# A minibinder against a Leuconostoc nuclease-domain protein

The target was the Phage-Barnase-EndoU-ColicinE5/D-RelE like nuclease 4 domain-containing protein from Leuconostoc, or possibly one domain of it.

Target sequence: MLDSTVPFQISDIRNAYSFIKSLDGRKLVYIYLKNNKLCSLVFYITVYNLLHLTGLSYYNKFDKPGRFIKDLERKRINIDQLGEKPDGSTRLKLVVLPLLEYIVYPGVKVSDNRIVLDGHSFSSSLYVRKSLNIRSAIMLGEDCTNMSQRYLFPESLYNYKSIGSETRKKIGNTCKVLGLFSPSEKDSKLKFMSVYFISEHQGFTSDDILNFMSQVNKKLQ

Starting binder sequence: ERVTFEIIYRNPDGSFGELEFEIPGNEENFKKVQELQEELHDDKPTEEEKEKIIEELQRLSRRR

Predicted structure:
Amino acid sequence: MLDSTVPFQISDIRNAYSFIKSLDGRKLVYIYLKNNKLCSLVFYITVYNLLHLTGLSYYNKFDKPGRFIKDLERKRINIDQLGEKPDGSTRLKLVVLPLLEYIVYPGVKVSDNRIVLDGHSFSSSLYVRKSLNIRSAIMLGEDCTNMSQRYLFPESLYNYKSIGSETRKKIGNTCKVLGLFSPSEKDSKLKFMSVYFISEHQGFTSDDILNFMSQVNKKLQ
Amino acid sequence: ERVTFEIIYRNPDGSFGELEFEIPGNEENFKKVQELQEELHDDKPTEEEKEKIIEELQRLSRRR
């Protein structure tokens, strides 16, 4: 009936939760190339982002994740209290929710263009793809609570099919990611999660790129 | 000079594990790690094939 037509599977939710929990709120640093300039983007995600990324409501609330996460951790999710947005966007988000883990895999790209979607402005996004037909843009919000460092977090998960063609062109003008690392709590060590290409690139030696990464890492200590 | 990697991967039960290792920080080794990571995240490998990829990454870390 209604439940069988919604692409909801509790296993997809649990898998997304386990992915987010494996990061444990760590800062992730994406190093990318825009207009022949080395750039960085500092990102974090916590389990409390999950409910909003699914587009589900829990006990009729879309933006109150505390009970949802508590019940999820205790394996006590009340399925009858789950709801979807009336505009149909939840169904589209659920199709691409399994792509969330791709943000730390090879092939992730940065879209460093300010985008307006559904009345919200986003400074940038992460672009991920499983196939030509299964693609997602994770729109990033800015964490205004830290004035010394611009931290970004996943604000909205979009199915690429739900985005209008003009906005898709802006998001699709992606920047190459050269590497992804997590800042070390101990001085100077880089913990790479993914390295696509650290060699001479557009006038930068591999040492230039590694030094830039080390400078960014030091700033975050 | 050696660099550290911290790779997360999905276990058969759906949880995520972590693999931390060091390798000599040169372009040849970065390319090998990139290739193995691309294979590891692909949903084609069986769990046995994923374990083999993880073993190869660990073998790289034992190099001088």

Every structure and every effect on binding described here came from computation, not from experiment.

## The polar face of the sheet and the first helix

Introducing Glu6Gln/Arg10Tyr/Glu18Ala/Glu20Ala was predicted to lower binding sharply, and the starting design remained the running best. In that design, binder Glu6 formed salt bridges with target Arg26 and Lys191, Glu18 with the same arginine, and Glu20 with the same lysine. Binder Arg10 paired with target Glu101 and hydrogen-bonded to Asn15. With these charges removed from its strands, the candidate could not be placed reliably on the target. Lost charge pairing was a likely cause, though no single mutation could be blamed.

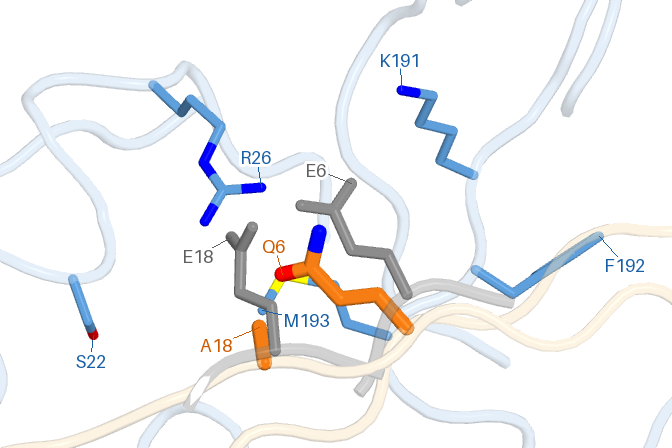
Glu6Gln and Glu18Ala laid onto the earlier pose near target Arg26 and Lys191, with old side chains gray, new ones orange and target residues blue. The close-ups each come from a single predicted structure, whose polar contacts are dashed; the text counts only contacts that most of the models share.

For Glu27Leu, in the binder's first helix, the computed result was a loss relative to the running best, and it was discarded. The glutamate had rested against target Ser199, whereas the leucine met Glu200, and the salt bridge from binder Glu6 to target Lys191 disappeared. A hydrocarbon side chain may have been a poor match for this polar patch.

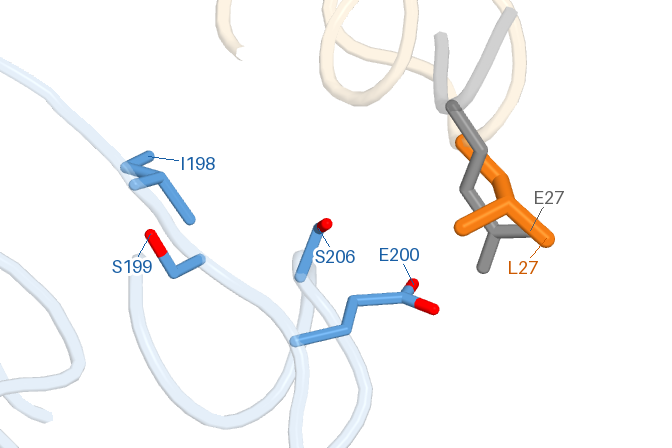
Glu27Leu beside target Ser199, Glu200 and Ser206.

## Around the target's Phe19 and Tyr105

Phe16Leu probably improved binding greatly, according to the model, and this candidate became the running best. On the binder's second strand, the phenylalanine had lain against target Ser18, Phe19, Ser22 and Glu101. Leucine only grazed the first three, and binder Glu18 lost its salt bridge to target Arg26. These reduced contacts did not explain the gain, although a rigid ring may have been too bulky for this largely polar helical surface.

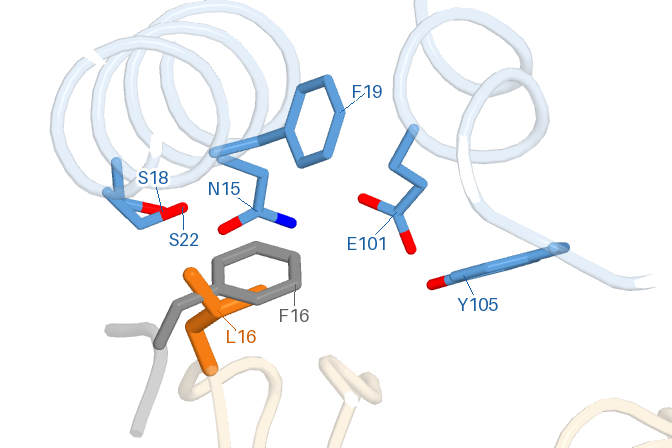
Phe16Leu facing target Ser18, Phe19, Ser22 and Glu101.

When His41Lys was modelled, it came out ahead of the running best and was carried forward. At the end of the binder's first helix, histidine had contacted target Tyr105 and Pro106, while lysine lay against Tyr102 and Tyr105. Its long, flexible, positively charged side chain plausibly suited the aromatic rings. Changes elsewhere may also have helped: the backbone of binder Ile8 gained a hydrogen bond to target Tyr105, and binder Gln34 settled against target Pro106.

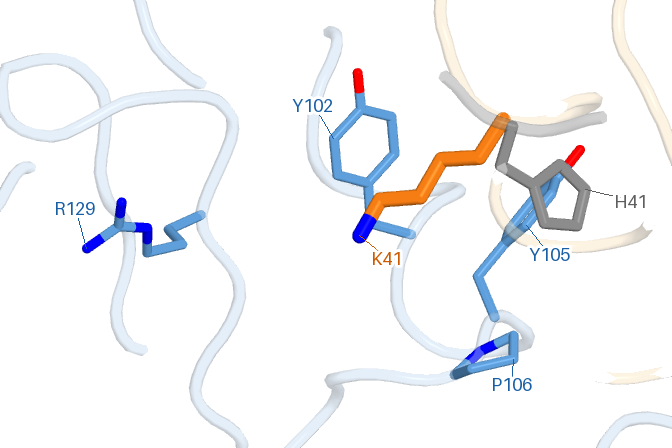
His41Lys with target Tyr102, Tyr105 and Pro106.

## The paired strands and their surroundings

Introducing Phe5Ser was expected to lower binding severely, so the phenylalanine stayed. From the binder's first strand, its ring had covered target Phe192 and Val195, beside the backbone hydrogen bonds joining the two proteins. The serine candidate had no dependable bound arrangement, suggesting that this strand pairing needed a nonpolar side chain alongside it.

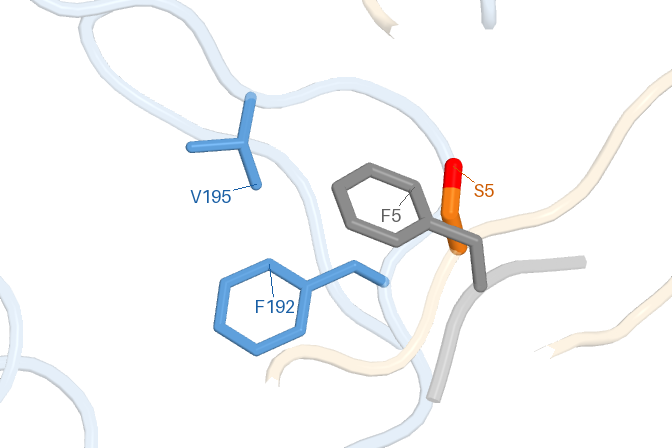
Phe5Ser laid onto the earlier pose beside target Phe192 and Val195.

For Phe5Ile/Glu6Ile/Leu19Tyr/Asp43Pro, the predicted result was a gain in binding, and all four mutations entered the running best. Binder Ile5 kept the contact with target Val195 but not that with Phe192. Binder position 6 gave up target Arg26 and Lys191 to lie against Ser194 and Tyr196, and its backbone hydrogen bond moved from Phe192 to Val195. Isoleucine is β-branched and favors extended strands, which may have suited this shifted pairing.

Binder position 19 made no lasting target contact before or after, and Pro43 gave up the aspartate's salt bridge to target Lys130. Meanwhile, binder Glu18 regained target Arg26, and binder Asp42 gained a hydrogen bond to target Tyr102. The improvement could be assigned only to the set as a whole.

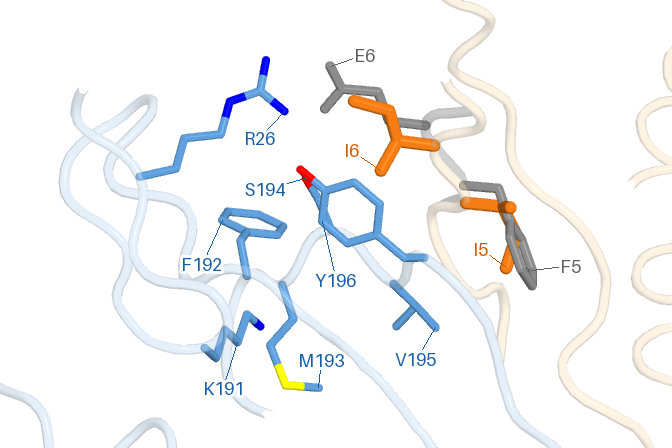
Glu6Ile and Phe5Ile along the target segment from Lys191 to Tyr196, with target Arg26 also shown.

Glu27Asp probably made no difference to modelled binding and was not adopted. By this stage, binder Glu27 rested on target Ser206. The shorter aspartate hydrogen-bonded to both the side chain and the backbone of that serine. Such bonds compete with water, which may be why they brought no net advantage.

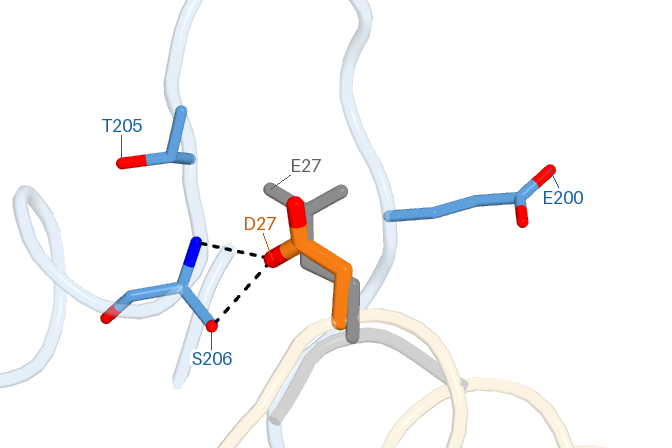
Glu27Asp near target Glu200, Thr205 and Ser206.

Ile8Gln came out far behind the running best in the prediction and was rejected. On the binder's first strand, isoleucine had pressed against target Phe19 while its backbone bonded to Tyr105. No trustworthy complex emerged with glutamine. An amide is costly to bury without hydrogen-bonding partners, so the site appeared to need a hydrophobic residue.

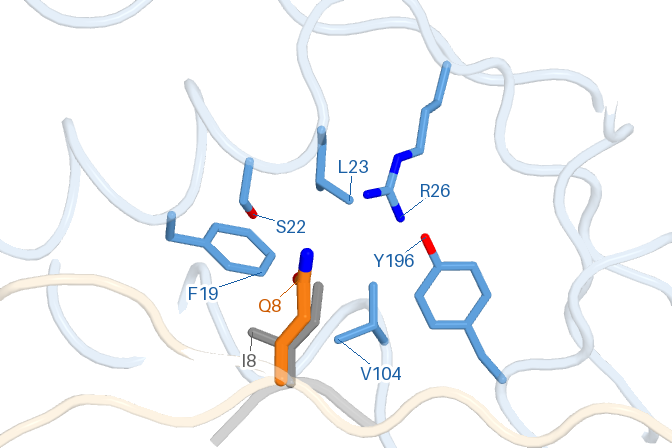
Ile8Gln laid onto the earlier pose among target Phe19, Leu23, Val104 and Tyr196.

## Along the binder's first helix

Introducing Lys41Gly was predicted to leave binding intact, and the running best kept its lysine. Glycine retained only a glancing contact with target Tyr102 and Tyr105, and binder Asp42 lost its hydrogen bond to the former. This qualified the earlier gain from His41Lys: lysine's contacts seemed dispensable in the present design, and removing histidine may have mattered more than adding lysine.

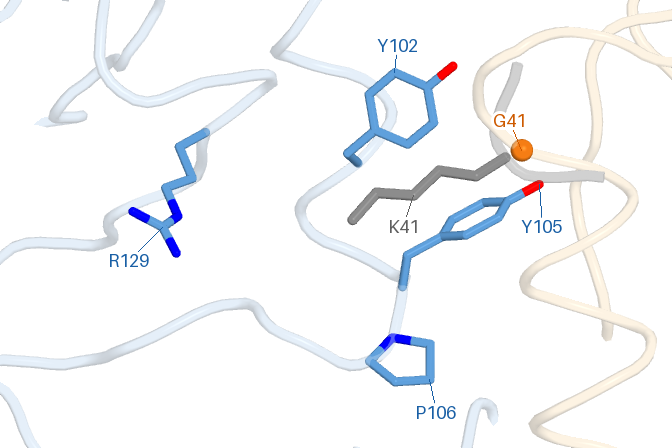
Lys41Gly with target Tyr102, Tyr105 and Pro106.

Binding was computed for Glu18Leu/Phe30Trp/Glu38Ala/Lys41Tyr, and the result was a large loss, so none of the four was kept. Binder Leu18 forfeited the salt bridge to target Arg26 and merely brushed Ser22. Binder Trp30 still met target Ile198 and Leu210 but exchanged Ser206 for Val195. Binder Ala38 lost a faint contact with target Pro106, while binder Tyr41 lay on target Tyr105 and Pro106, away from Tyr102.

Elsewhere, binder Ile5 lost target Val195, binder Ile8 lost its backbone bond to target Tyr105, and binder Gln34 moved from target Pro106 to Ile198. The larger tryptophan may have displaced the first strand, but its effect could not be separated from those of the other mutations.

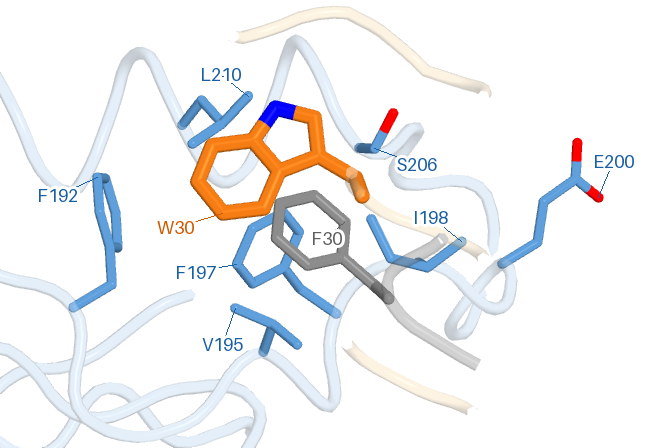
Phe30Trp among target Val195, Ile198, Ser206 and Leu210.

Glu27Arg probably impaired binding, by the computed comparison, and was dropped. Arginine left target Ser206 to form a salt bridge with Glu200. Binder Glu20 gained a hydrogen bond to target Ser194, and binder Asp42 traded target Tyr102 for Lys130. As with leucine at position 27, contact with target Glu200 accompanied a loss, suggesting that an acidic residue suited this position better even when a new charge pair was available.

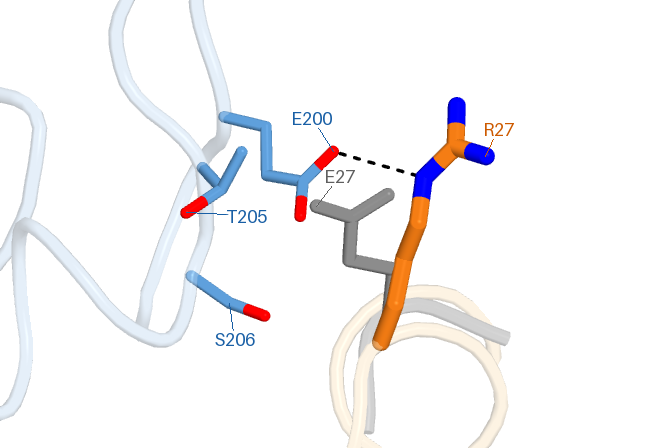
Glu27Arg near target Glu200, Thr205 and Ser206.

## Across the sheet and the edges of the interface

When Arg10Lys was modelled, it fell far behind the running best, and arginine was retained. From the binder's first strand, Arg10 had hydrogen-bonded to the backbone and side chain of target Asn15 and to Ser18, while forming a salt bridge with Glu101. Lysine preserved the charge, yet the candidate's position on the target became uncertain. The site apparently depended on the reach and flat, multiple-donor shape of the guanidinium group.

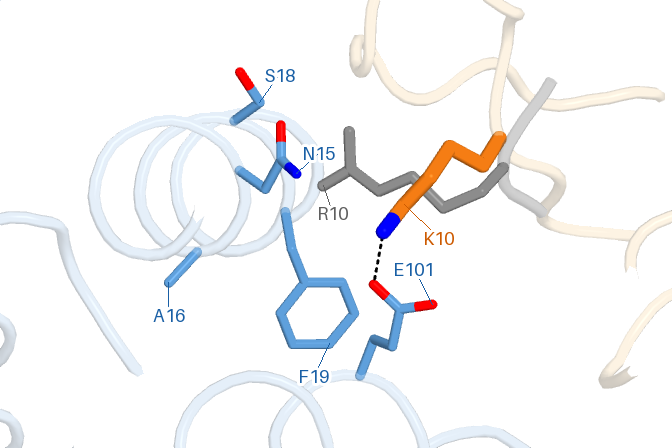
Arg10Lys with target Asn15, Ser18 and Glu101.

Introducing Ile6Met was expected to leave binding about the same, and isoleucine stayed. Methionine preserved the backbone bond to target Val195 and the contact with Tyr196. It no longer lay against target Ser194, which instead hydrogen-bonded to binder Glu20. β-branching therefore seemed unnecessary at position 6, where either nonpolar side chain supported the strand pairing.

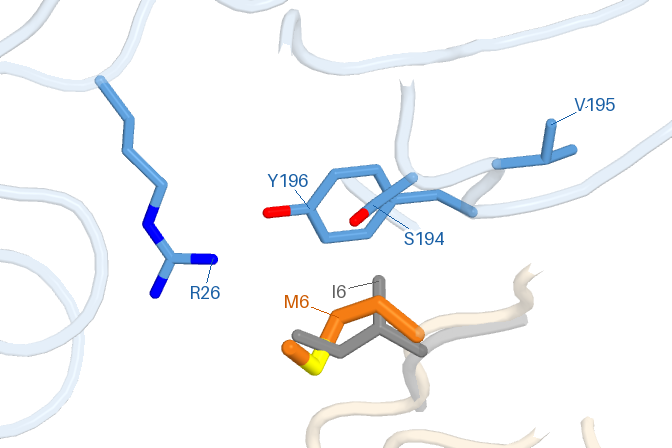
Ile6Met beside target Ser194, Val195 and Tyr196.

For Glu20Ile, on the binder's second strand, the predicted result was a large loss of binding, and the candidate was set aside. Glutamate had only skimmed target Ser194, and isoleucine did little more at Leu190. The bond from binder Asp42 to target Tyr102 vanished, but Lys41Gly had lost it without penalty. The contacts did not account for so large an effect.

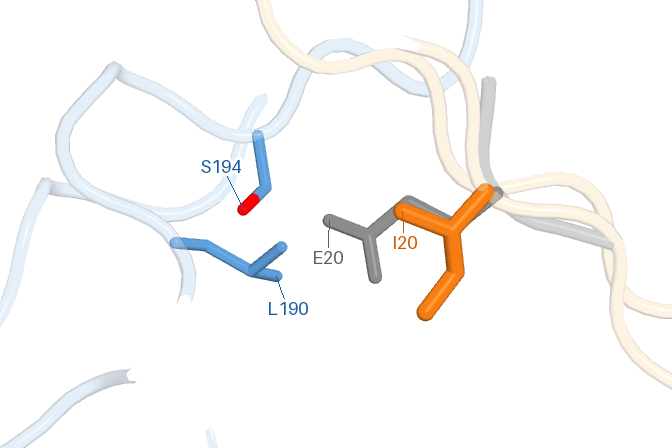
Glu20Ile near target Leu190 and Ser194.

Glu18Asp probably weakened modelled binding and was not carried forward. Glutamate had reached from the binder's second strand to target Arg26, whereas aspartate, one methylene shorter, found no steady partner. Binder Phe30 also lost target Ser206, and binder Asp42 lost target Tyr102, although binder Ile6 and Glu38 gained target Met193 and Pro106, respectively. Insufficient reach was a plausible cause, but Phe16Leu had shown that losing this salt bridge could be outweighed.

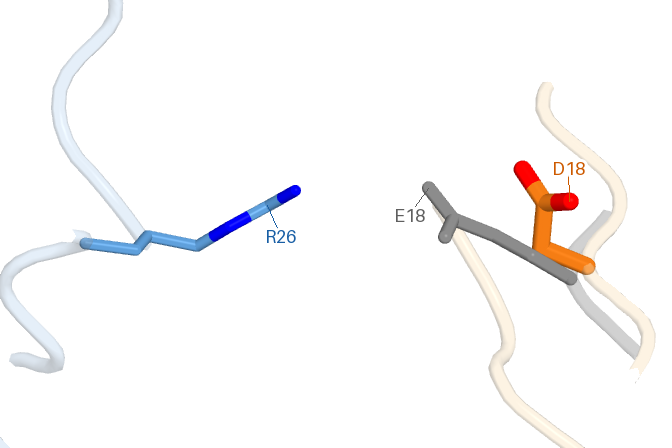
Glu18Asp opposite target Arg26.

Tyr9Gly/Glu27Lys/Leu40Phe/Asp42Val came out far behind in predicted binding, leaving the running best unchanged. Binder positions 9 and 40 made only marginal contact with target Tyr105, before and after. Binder Lys27 switched from target Ser206 to a salt bridge with Glu200, much as arginine had, and binder Val42 lost the hydrogen bond to target Tyr102. The charge reversal may have contributed, and glycine may have loosened the first strand, but neither was tested alone.

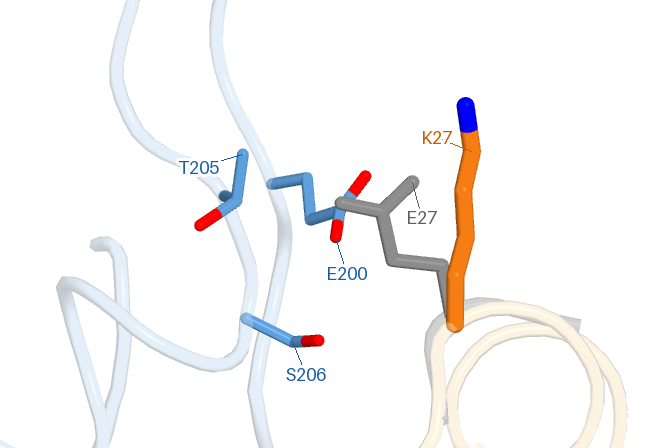
Glu27Lys near target Glu200, Thr205 and Ser206.

Introducing Arg10His/Gly14His/Leu16Val/Gln34Ser was predicted to lower binding greatly, and the set was rejected. Beforehand, binder Arg10 had engaged target Asn15, Ser18 and Glu101, binder Gly14 and Leu16 had lightly touched the same region, and binder Gln34 had rested on target Pro106. The candidate yielded no reliable complex from which to read new contacts. Given the Arg10Lys result, losing arginine could have been enough, though the other mutations may have added to the damage.

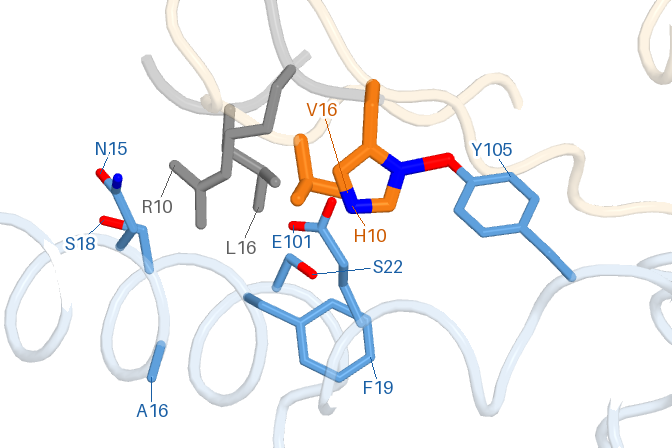
Arg10His and Leu16Val with target Asn15, Ser18, Phe19, Ser22 and Glu101.

## The whole interface

The best design overall carried Phe5Ile/Glu6Ile/Phe16Leu/Leu19Tyr/His41Lys/Asp43Pro. It was predicted to bind far better than the starting design, and its interface was modelled with confidence.

Final binder sequence: ERVTIIIIYRNPDGSLGEYEFEIPGNEENFKKVQELQEELKDPKPTEEEKEKIIEELQRLSRRR

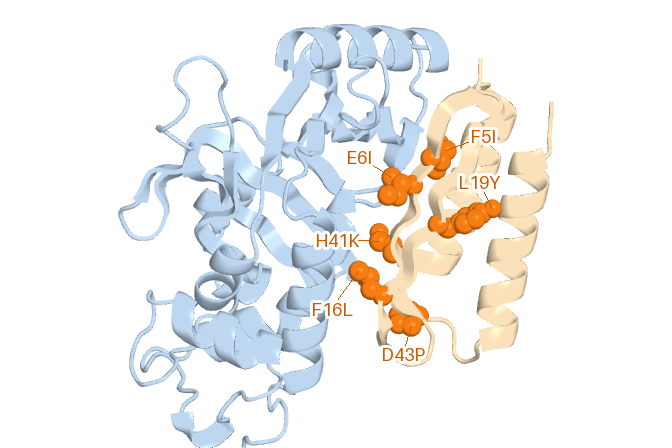
The final complex, with the target pale blue, the binder pale orange and side chains that differ from the start as orange spheres.

The predictions favored a binder whose first strand paired with the backbone of target Val195 and carried nonpolar side chains: a hydrophobic residue at position 5, isoleucine or methionine at 6, and isoleucine at 8 against target Phe19. They favored arginine specifically at binder position 10, for target Asn15, Ser18 and Glu101. On the second strand, they preferred leucine to phenylalanine at 16, a glutamate long enough to reach target Arg26 at 18, and glutamate to isoleucine at 20, despite its sparse contacts.

On the binder's helix, Phe30 lay against target Ile198 and Leu210, and binder Gln34 and Gln37 against target Pro106, though none was varied alone. Position 27 did best with either acidic residue, and position 41 accepted lysine or glycine. The changes to avoid, on these predictions, were polar residues at binder positions 5 and 8, any of the tested replacements for Arg10, a shorter acid at 18, and leucine or a positive charge at 27.